User: The target is an SCP domain-containing protein from Pentapetalae.

Target sequence: MVWDANVAAYAQNYANERRGDCNLVHSSGGPYGENLAKGSGDFTGTAAVNSWVGEKASYDHNSNTCAQGAVCGHYTQVVWRNSVKLGCARVQCTNNGWWFVICSYSPRGNYVGQSPY

Starting binder: DKKEILKKLLKFMKKIVKEEPDEESFKEFMEEFKDLLEDDEDLVVIIRIAMMLLFMGEDKEEAKKAIESFEEFLEKEDLDEDSFIEFLKELQ

Here is the predicted structure of the unmutated complex.
């Protein structure tokens, strides 16, 4: 997985669009996989990654399932083997001072019925 | 050997913090180990997460912290995905 300027520009533009409301709403119709996070205080990119990969605790690879009531889609996108390009952005929201973090992945992962690895 | 590959990743991470990231250096790293990376799912996942942490570092100090953390992880007995994720949780 390698940083890609086009994927990063997409992520940056979308983060700028969300600054006004800080809502965790995925971009519409984009060609990339997408992980979102937000947090108050000094919410770092490392904190966002830890939140996403921590979902592995609820994920069962053998069955490719997530524990009932849990979310695993951030973890599975992070480890999605075929997603080879990465771009991320972090912005401070103007409405509440929280930080919004987005990572975009190309090609997108999390296809229904497919395992990330 | 998985530990040797991860040590080379550590050297690569230190290089891009000093010299600015470039895709050509990373491409050379991946080509050197592509066959082994195809056969080792834990290694691929560890590399993906480590590179995300490095690229998400917002300044030199955060990138340096990510490198130091990864160096500490390499001293552990078990170098698998679950051990790496648990190690990251402990750093918070």
């Amino acid at each position: 997985m390698v940083w890609d300027a086009n994927v990063a520009a997409y992520a940056q533009n979308y983060a700028n669009e969300r600054r006004g409301d800080c809502n965790l709403v995925h971009s519409s119709g984009g060609p990339y996989g997408e992980n979102l996070a937000k947090g108050s205080g000094d919410f770092t990119g490392t904190a966002a990654v830890n939140s996403w990969v921590g979902e592995k605790a609820s994920y069962d690879h053998n069955s490719n399932t997530c524990a009932q009531g849990a979310v695993c889609g951030h973890y599975t996108q992070v480890v999605w083997r075929n997603s080879v390009k990465l771009g991320c952005a972090r912005v401070q929201c103007t409405n509440n001072g929280w930080w919004f973090v987005i990572c975009s992945y190309s090609p997108r992962g999390n296809y229904v019925g497919q395992s990330p690895y | 050997d998985k530990k040797e590959i991860l040590k080379k990743l550590l050297k690569f991470m230190k290089k891009i913090v000093k010299e600015e990231p470039d895709e050509e250096s990373f491409k050379e790293f991946m080509e050197e180990f592509k066959d082994l990376l195809e056969d080792d799912e834990d290694l691929v996942v560890i590399i993906r997460i480590a590179m995300m942490l490095l690229f998400m570092g917002e300044d030199k100090e955060e990138a340096k912290k990510a490198i130091e953390s990864f160096e500490e992880f390499l001293e552990k007995e078990d170098l698998d995905e679950d051990s790496f994720i648990e190690f990251l949780k402990e750093l918070q």

Reply: All structures and outcomes here come from computation, not from experiment.

User: What happens with tyrosine in place of the binder's Leu53, glutamate in place of Phe55 and alanine in place of Glu81?

Reply: Predicted binding is about the same, so the starting design remains the reference. Tyr53 adds a hydrogen bond to the target's Asn50, but Glu55 loses the target's Trp3, and Ala81 gives up hydrogen bonds to its Tyr75 and Tyr117. Gains and losses may cancel.

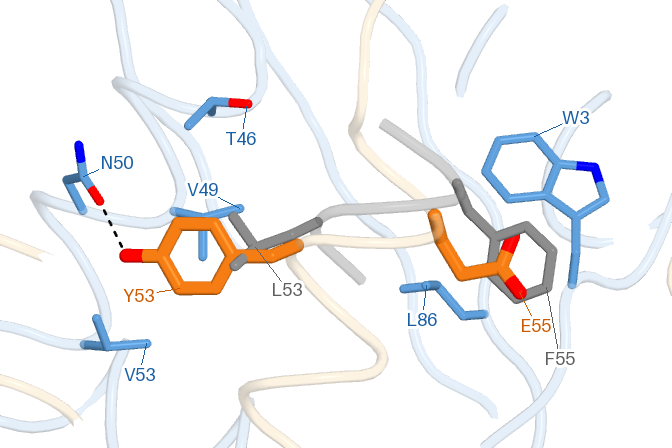
Tyr53 and Glu55 with target Trp3, Asn50 and Leu86; old side chains are gray, new ones orange and target residues blue. In every panel, a dashed line is a polar contact in that particular model; the discussion ignores those that don't recur across predictions.

User: And lysine in place of Glu23, glutamate in place of Asp39 and arginine in place of Lys89?

Reply: The prediction hardly moves, and the reference stays. Lys23 removes a like-charge pairing with the target's Asp4 but finds no steady partner. Position 39 remains out of contact, and position 89 only grazes the target.

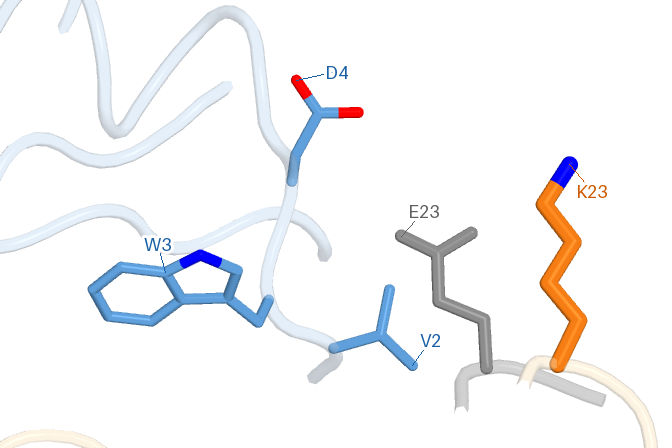
Lysine in place of Glu23, near target Val2, Trp3 and Asp4.

User: Tryptophan in place of Phe26?

Reply: It is predicted to bind about equally well and is not kept. Phenylalanine rests against the target's Met1 and Val2, whereas the larger ring contacts only Met1.

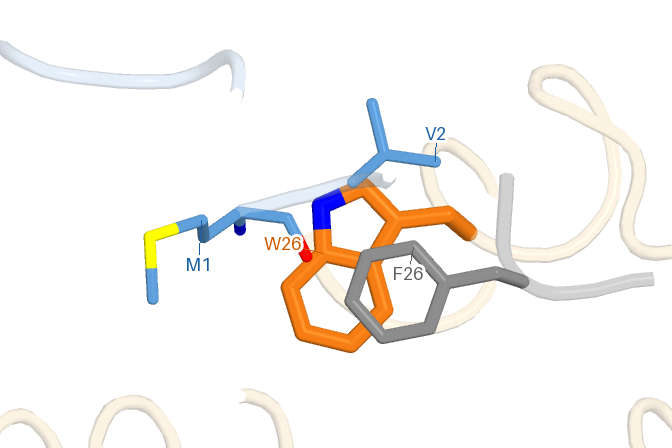
Tryptophan in place of Phe26, with target Met1 and Val2.

User: What about methionine in place of Phe55, glutamate in place of Ile85 and aspartate in place of Lys89?

Reply: This design is predicted to bind worse and is dropped. Met55 still meets the target's Trp3 and Leu86. Glu85, however, loses isoleucine's contact with the target's Val53 and Lys56, and Asp89 touches nothing steadily. The binder's Asp82 also loses its salt bridge to Lys56. Putting a charge at nonpolar position 85 is a plausible cause, though it is not isolated.

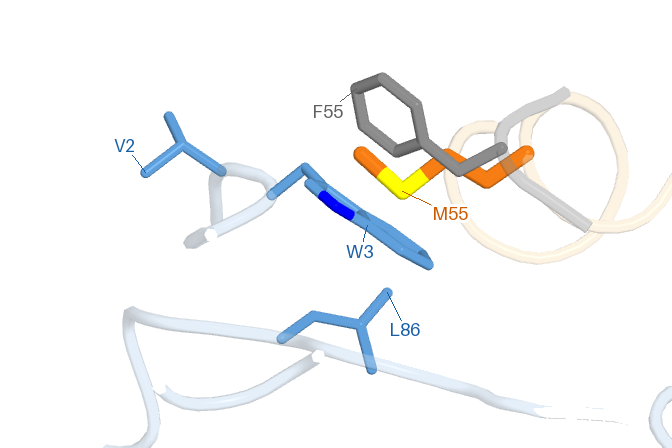
Methionine in place of Phe55, with target Val2, Trp3 and Leu86.

User: Proline in place of Val45?

Reply: The design is predicted to bind far better and becomes the reference. Proline, early in the third helix, touches the same target residues as valine, Val79 and Tyr117. Its neighbors change: the binder's Glu41 trades Tyr117 for a salt bridge with the target's Arg81, Val44 reaches Tyr117, and Arg48 settles against the target's Trp80. Proline restricts the backbone and often suits a helix's beginning, so it may help position these neighbors.

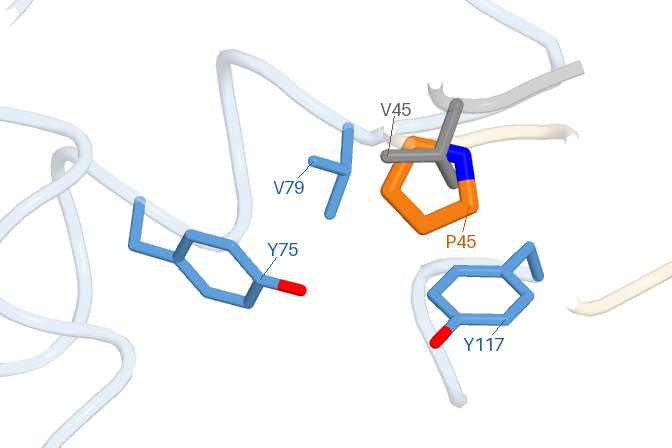
Proline in place of Val45, with target Tyr75, Val79 and Tyr117.

User: Tyrosine in place of Phe26, histidine in place of Ile47 and glutamate in place of Gln92?

Reply: Together they are predicted to bind better, making this the new reference. Tyr26 keeps the target's Val2 and now lies against its Met1, hydrogen-bonding to that backbone. His47 brushes Met1, and the binder's Met51 and Met52 also meet it. Glu92 keeps the target's Ala47 but loses Asn50. A closer fit around Met1 may explain the gain, though no one substitution can be credited.

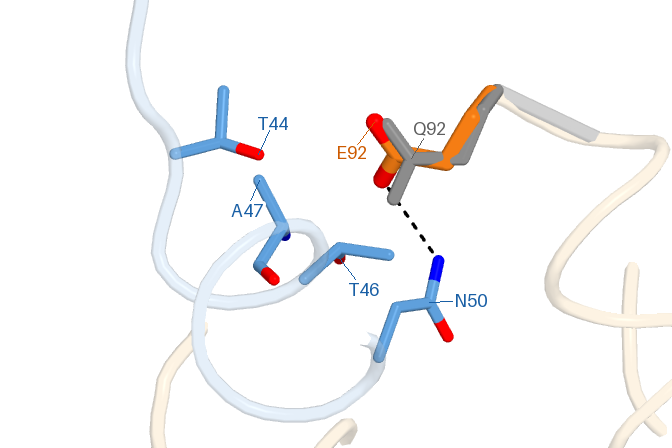
Glutamate in place of Gln92, near target Thr46, Ala47 and Asn50.

User: Glutamate in place of Tyr26, glutamate in place of Lys34 and lysine in place of Arg48?

Reply: No real change in binding is predicted, so the reference stands. Arg48 hydrogen-bonds to the backbone of the target's Val78, Trp80 and Ser83. Lysine, also long and positive, does so with Trp80, Arg81 and Ser83. Glu26 loses the bond to the target's Met1, perhaps offset by a salt bridge from Glu34 to Arg81.

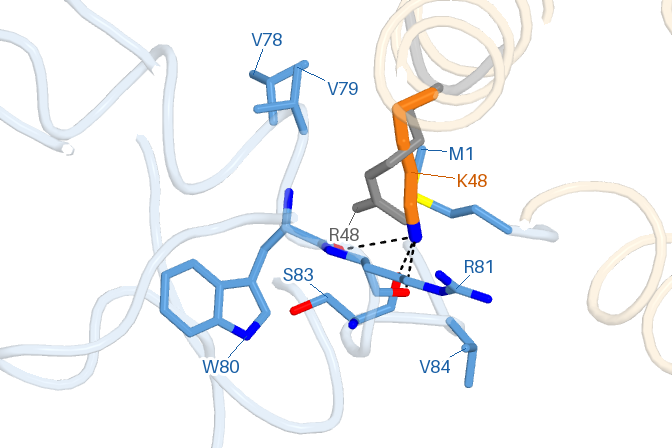
Lysine in place of Arg48, with target Val78, Trp80, Arg81 and Ser83.

User: Leucine in place of Phe55, glutamine in place of Leu88 and valine in place of Glu92?

Reply: Predicted binding stays level, and none is kept. Leu55 covers the same target patch of Met1, Val2, Trp3 and Leu86. Position 88 bonds to the target's Asn50 through backbone, which survives the swap. Val92 leaves the target's Ala47 and makes only glancing contact.

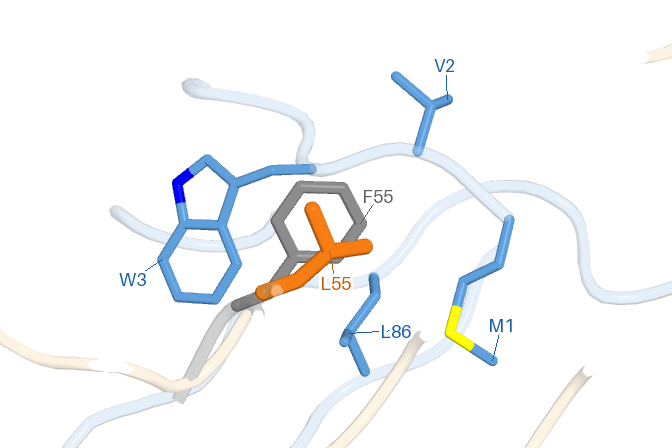
Leucine in place of Phe55, with target Met1, Val2, Trp3 and Leu86.

User: Histidine in place of Arg48, leucine in place of Phe55 and leucine in place of Glu92?

Reply: This combination is predicted to bind far worse and is discarded. His48 keeps the backbone bond to the target's Val78 but loses those to Trp80 and Ser83. Leu55 loses the target's Met1 and Val2, and Leu92 shifts to its Thr46. Since Leu55 was tolerated before, suspicion falls on histidine, which is shorter than arginine and mostly uncharged.

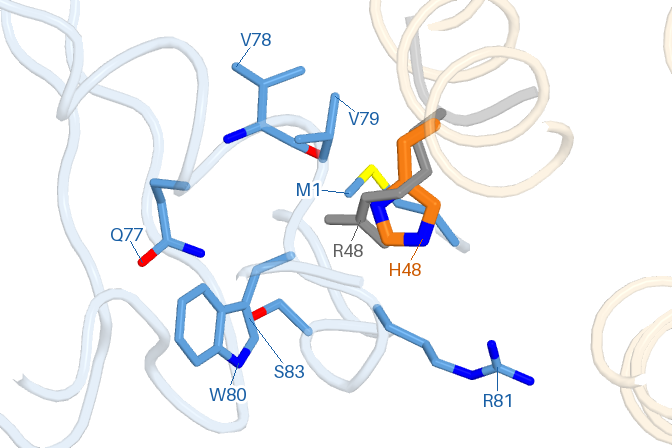
Histidine in place of Arg48, with target Val78, Trp80 and Ser83.

User: Aspartate in place of Pro45, glycine in place of Glu58 and phenylalanine in place of Ile85?

Reply: It is predicted to bind worse, so the reference holds. Asp45 gains a salt bridge to the target's Arg81 but loses its Tyr117, as does the binder's Val44. Gly58 forfeits a salt bridge to the target's Arg90, while Phe85 retains isoleucine's partners. Either loss could contribute.

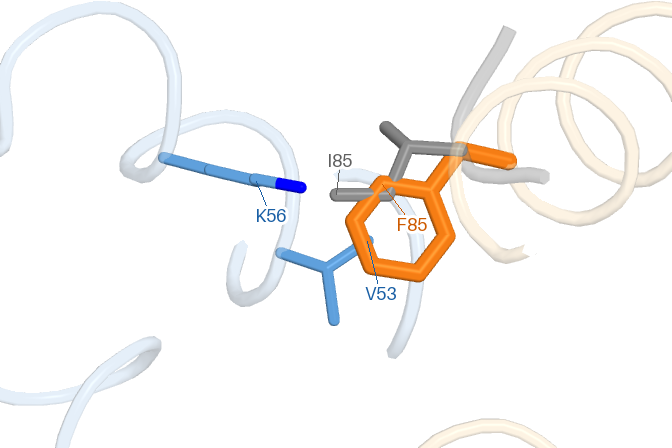
Phenylalanine in place of Ile85, with target Val53 and Lys56.

User: Leucine in place of Arg48, tryptophan in place of Lys89 and leucine in place of Glu92?

Reply: This design is predicted to bind far worse and is set aside. It cannot be placed reliably on the target, so its contacts are unknown. Leucine's side chain cannot donate arginine's hydrogen bonds, a likely cause, although the other substitutions may matter.

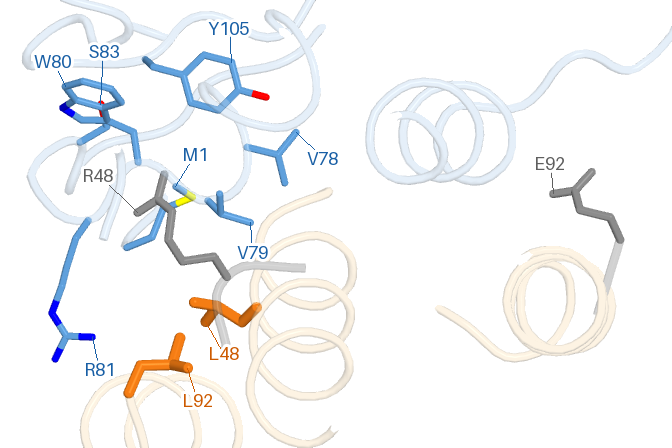
Leu48 and Leu92, with target residues including Val78, Trp80 and Ser83.

User: Glutamine in place of Glu92, on its own?

Reply: Predicted binding is essentially unchanged, and Glu92 stays. Contact moves from the target's Ala47 to its Asn50. This reversal suggests that the earlier gain came from Tyr26, His47 or both.

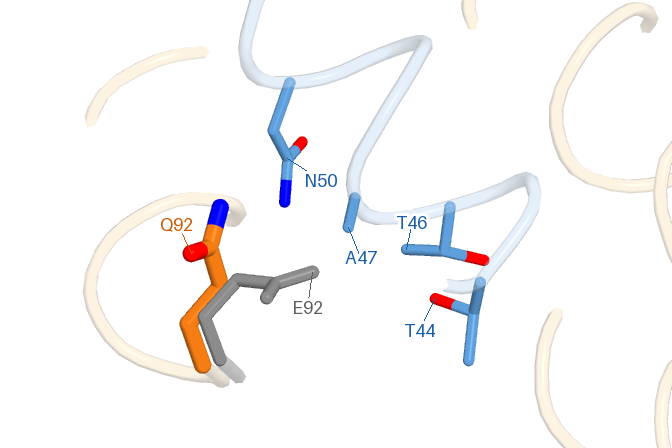
Glutamine in place of Glu92, near target Thr46, Ala47 and Asn50.

User: Tryptophan in place of Met52, lysine in place of Phe55 and alanine in place of Ile85?

Reply: The result is predicted to bind far worse and is not kept. No dependable binding arrangement emerges. In the reference, Met52 nestles among the target's Met1, Trp52, Val78, Leu86, Cys103 and Tyr105, where rigid tryptophan may not fit. Lys55 also brings charge to a nonpolar patch, and Ala85 offers less surface, so the cause is unresolved.

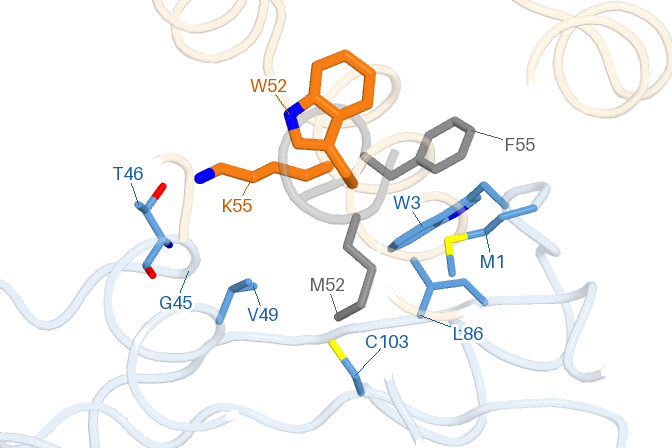
Trp52 and Lys55 laid onto the reference's pose, near target Met1, Trp3, Val49, Leu86 and Cys103.

User: Alanine in place of Pro45?

Reply: Alanine is predicted to bind worse, so proline stays. It keeps the target's Val79 but loses Tyr117, and the binder's Met51 and Phe55 slip off the target's Met1. Valine also reached Tyr117, so proline's advantage probably includes its backbone shape.

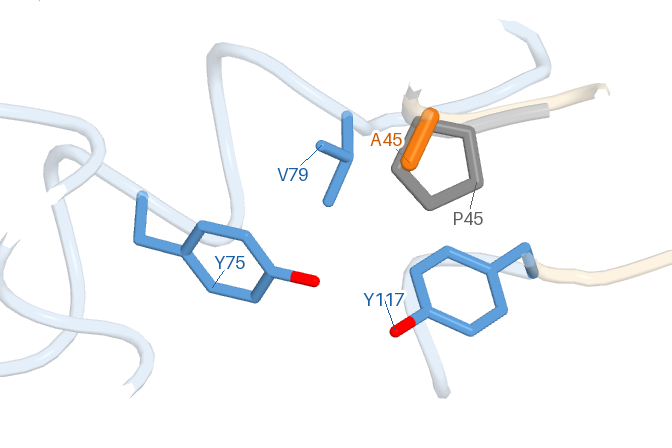
Alanine in place of Pro45, with target Tyr75, Val79 and Tyr117.

User: Phenylalanine in place of Leu37, serine in place of Glu38 and tyrosine in place of Arg48?

Reply: These are predicted to bind far worse and are dropped. Positions 37 and 38 lose their faint contact with the target's Arg81. Tyr48 leaves arginine's site for the target's Thr46, Val49 and Asn50, implying a shifted binder. The bulky, neutral ring probably cannot replace arginine in that loop.

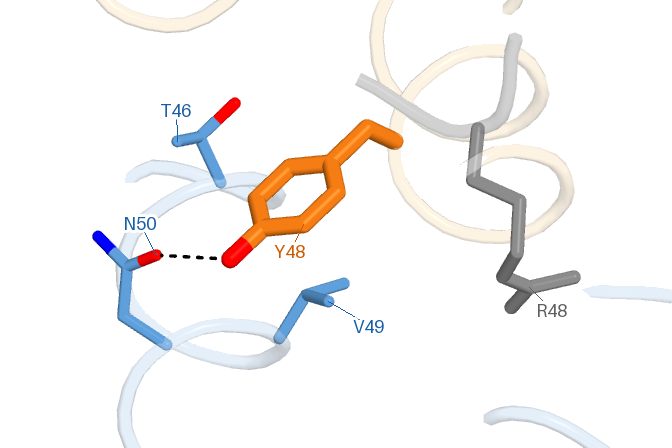
Tyrosine in place of Arg48, with target Thr46, Val49 and Asn50 and the old binder laid onto the new pose.

User: Arginine in place of Lys34?

Reply: It is predicted to bind much as before, and the reference stays. Lysine only skims the target's Arg81, and arginine has no steady partner. The binder's Glu38 gains a salt bridge to Arg81 without evident benefit.

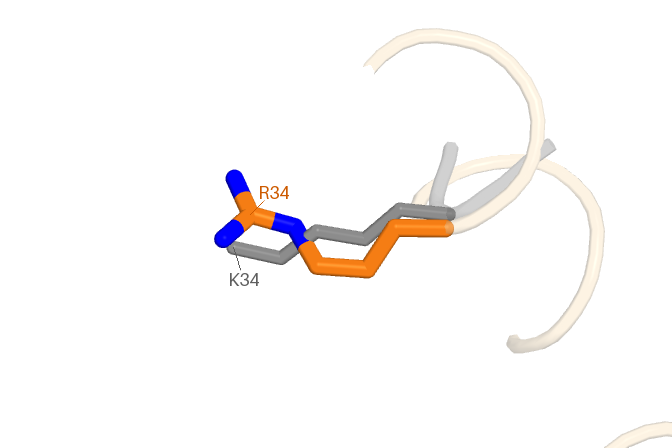
Arginine in place of Lys34, with no target residue close enough to show.

User: Which design is best overall?

Reply: The one carrying Tyr26, Pro45, His47 and Glu92, which is predicted to bind far better than the start, with a confidently modelled interface.

Final sequence: DKKEILKKLLKFMKKIVKEEPDEESYKEFMEEFKDLLEDDEDLVPIHRIAMMLLFMGEDKEEAKKAIESFEEFLEKEDLDEDSFIEFLKELE

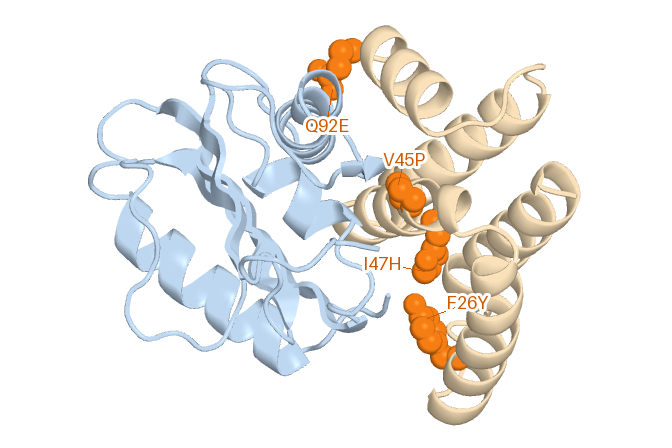
The final complex, with the target pale blue, the binder pale orange and changed side chains as orange spheres.

User: What does this target want from a binder?

Reply: The predictions favor an interface carried by the third helix. Proline at binder position 45, against the target's Val79 and Tyr117, beats both valine and alanine. Position 48 favors a long, positive donor, arginine or lysine, for the target backbone from Val78 to Ser83. Met52 and Met56 supply flexible nonpolar contact, though neither is varied alone, and position 55 accepts phenylalanine or leucine.

Around that core, the predictions favor Tyr26 with His47 near the target's Met1. They are also consistent with keeping Ile85 against its Val53 and Glu58 paired with its Arg90. Binder positions 23, 34, 39 and 92 appear tolerant. Judging from combined substitutions, avoid histidine, leucine or tyrosine at 48, and be wary of bulk at 52 and of charged or very small side chains at 85.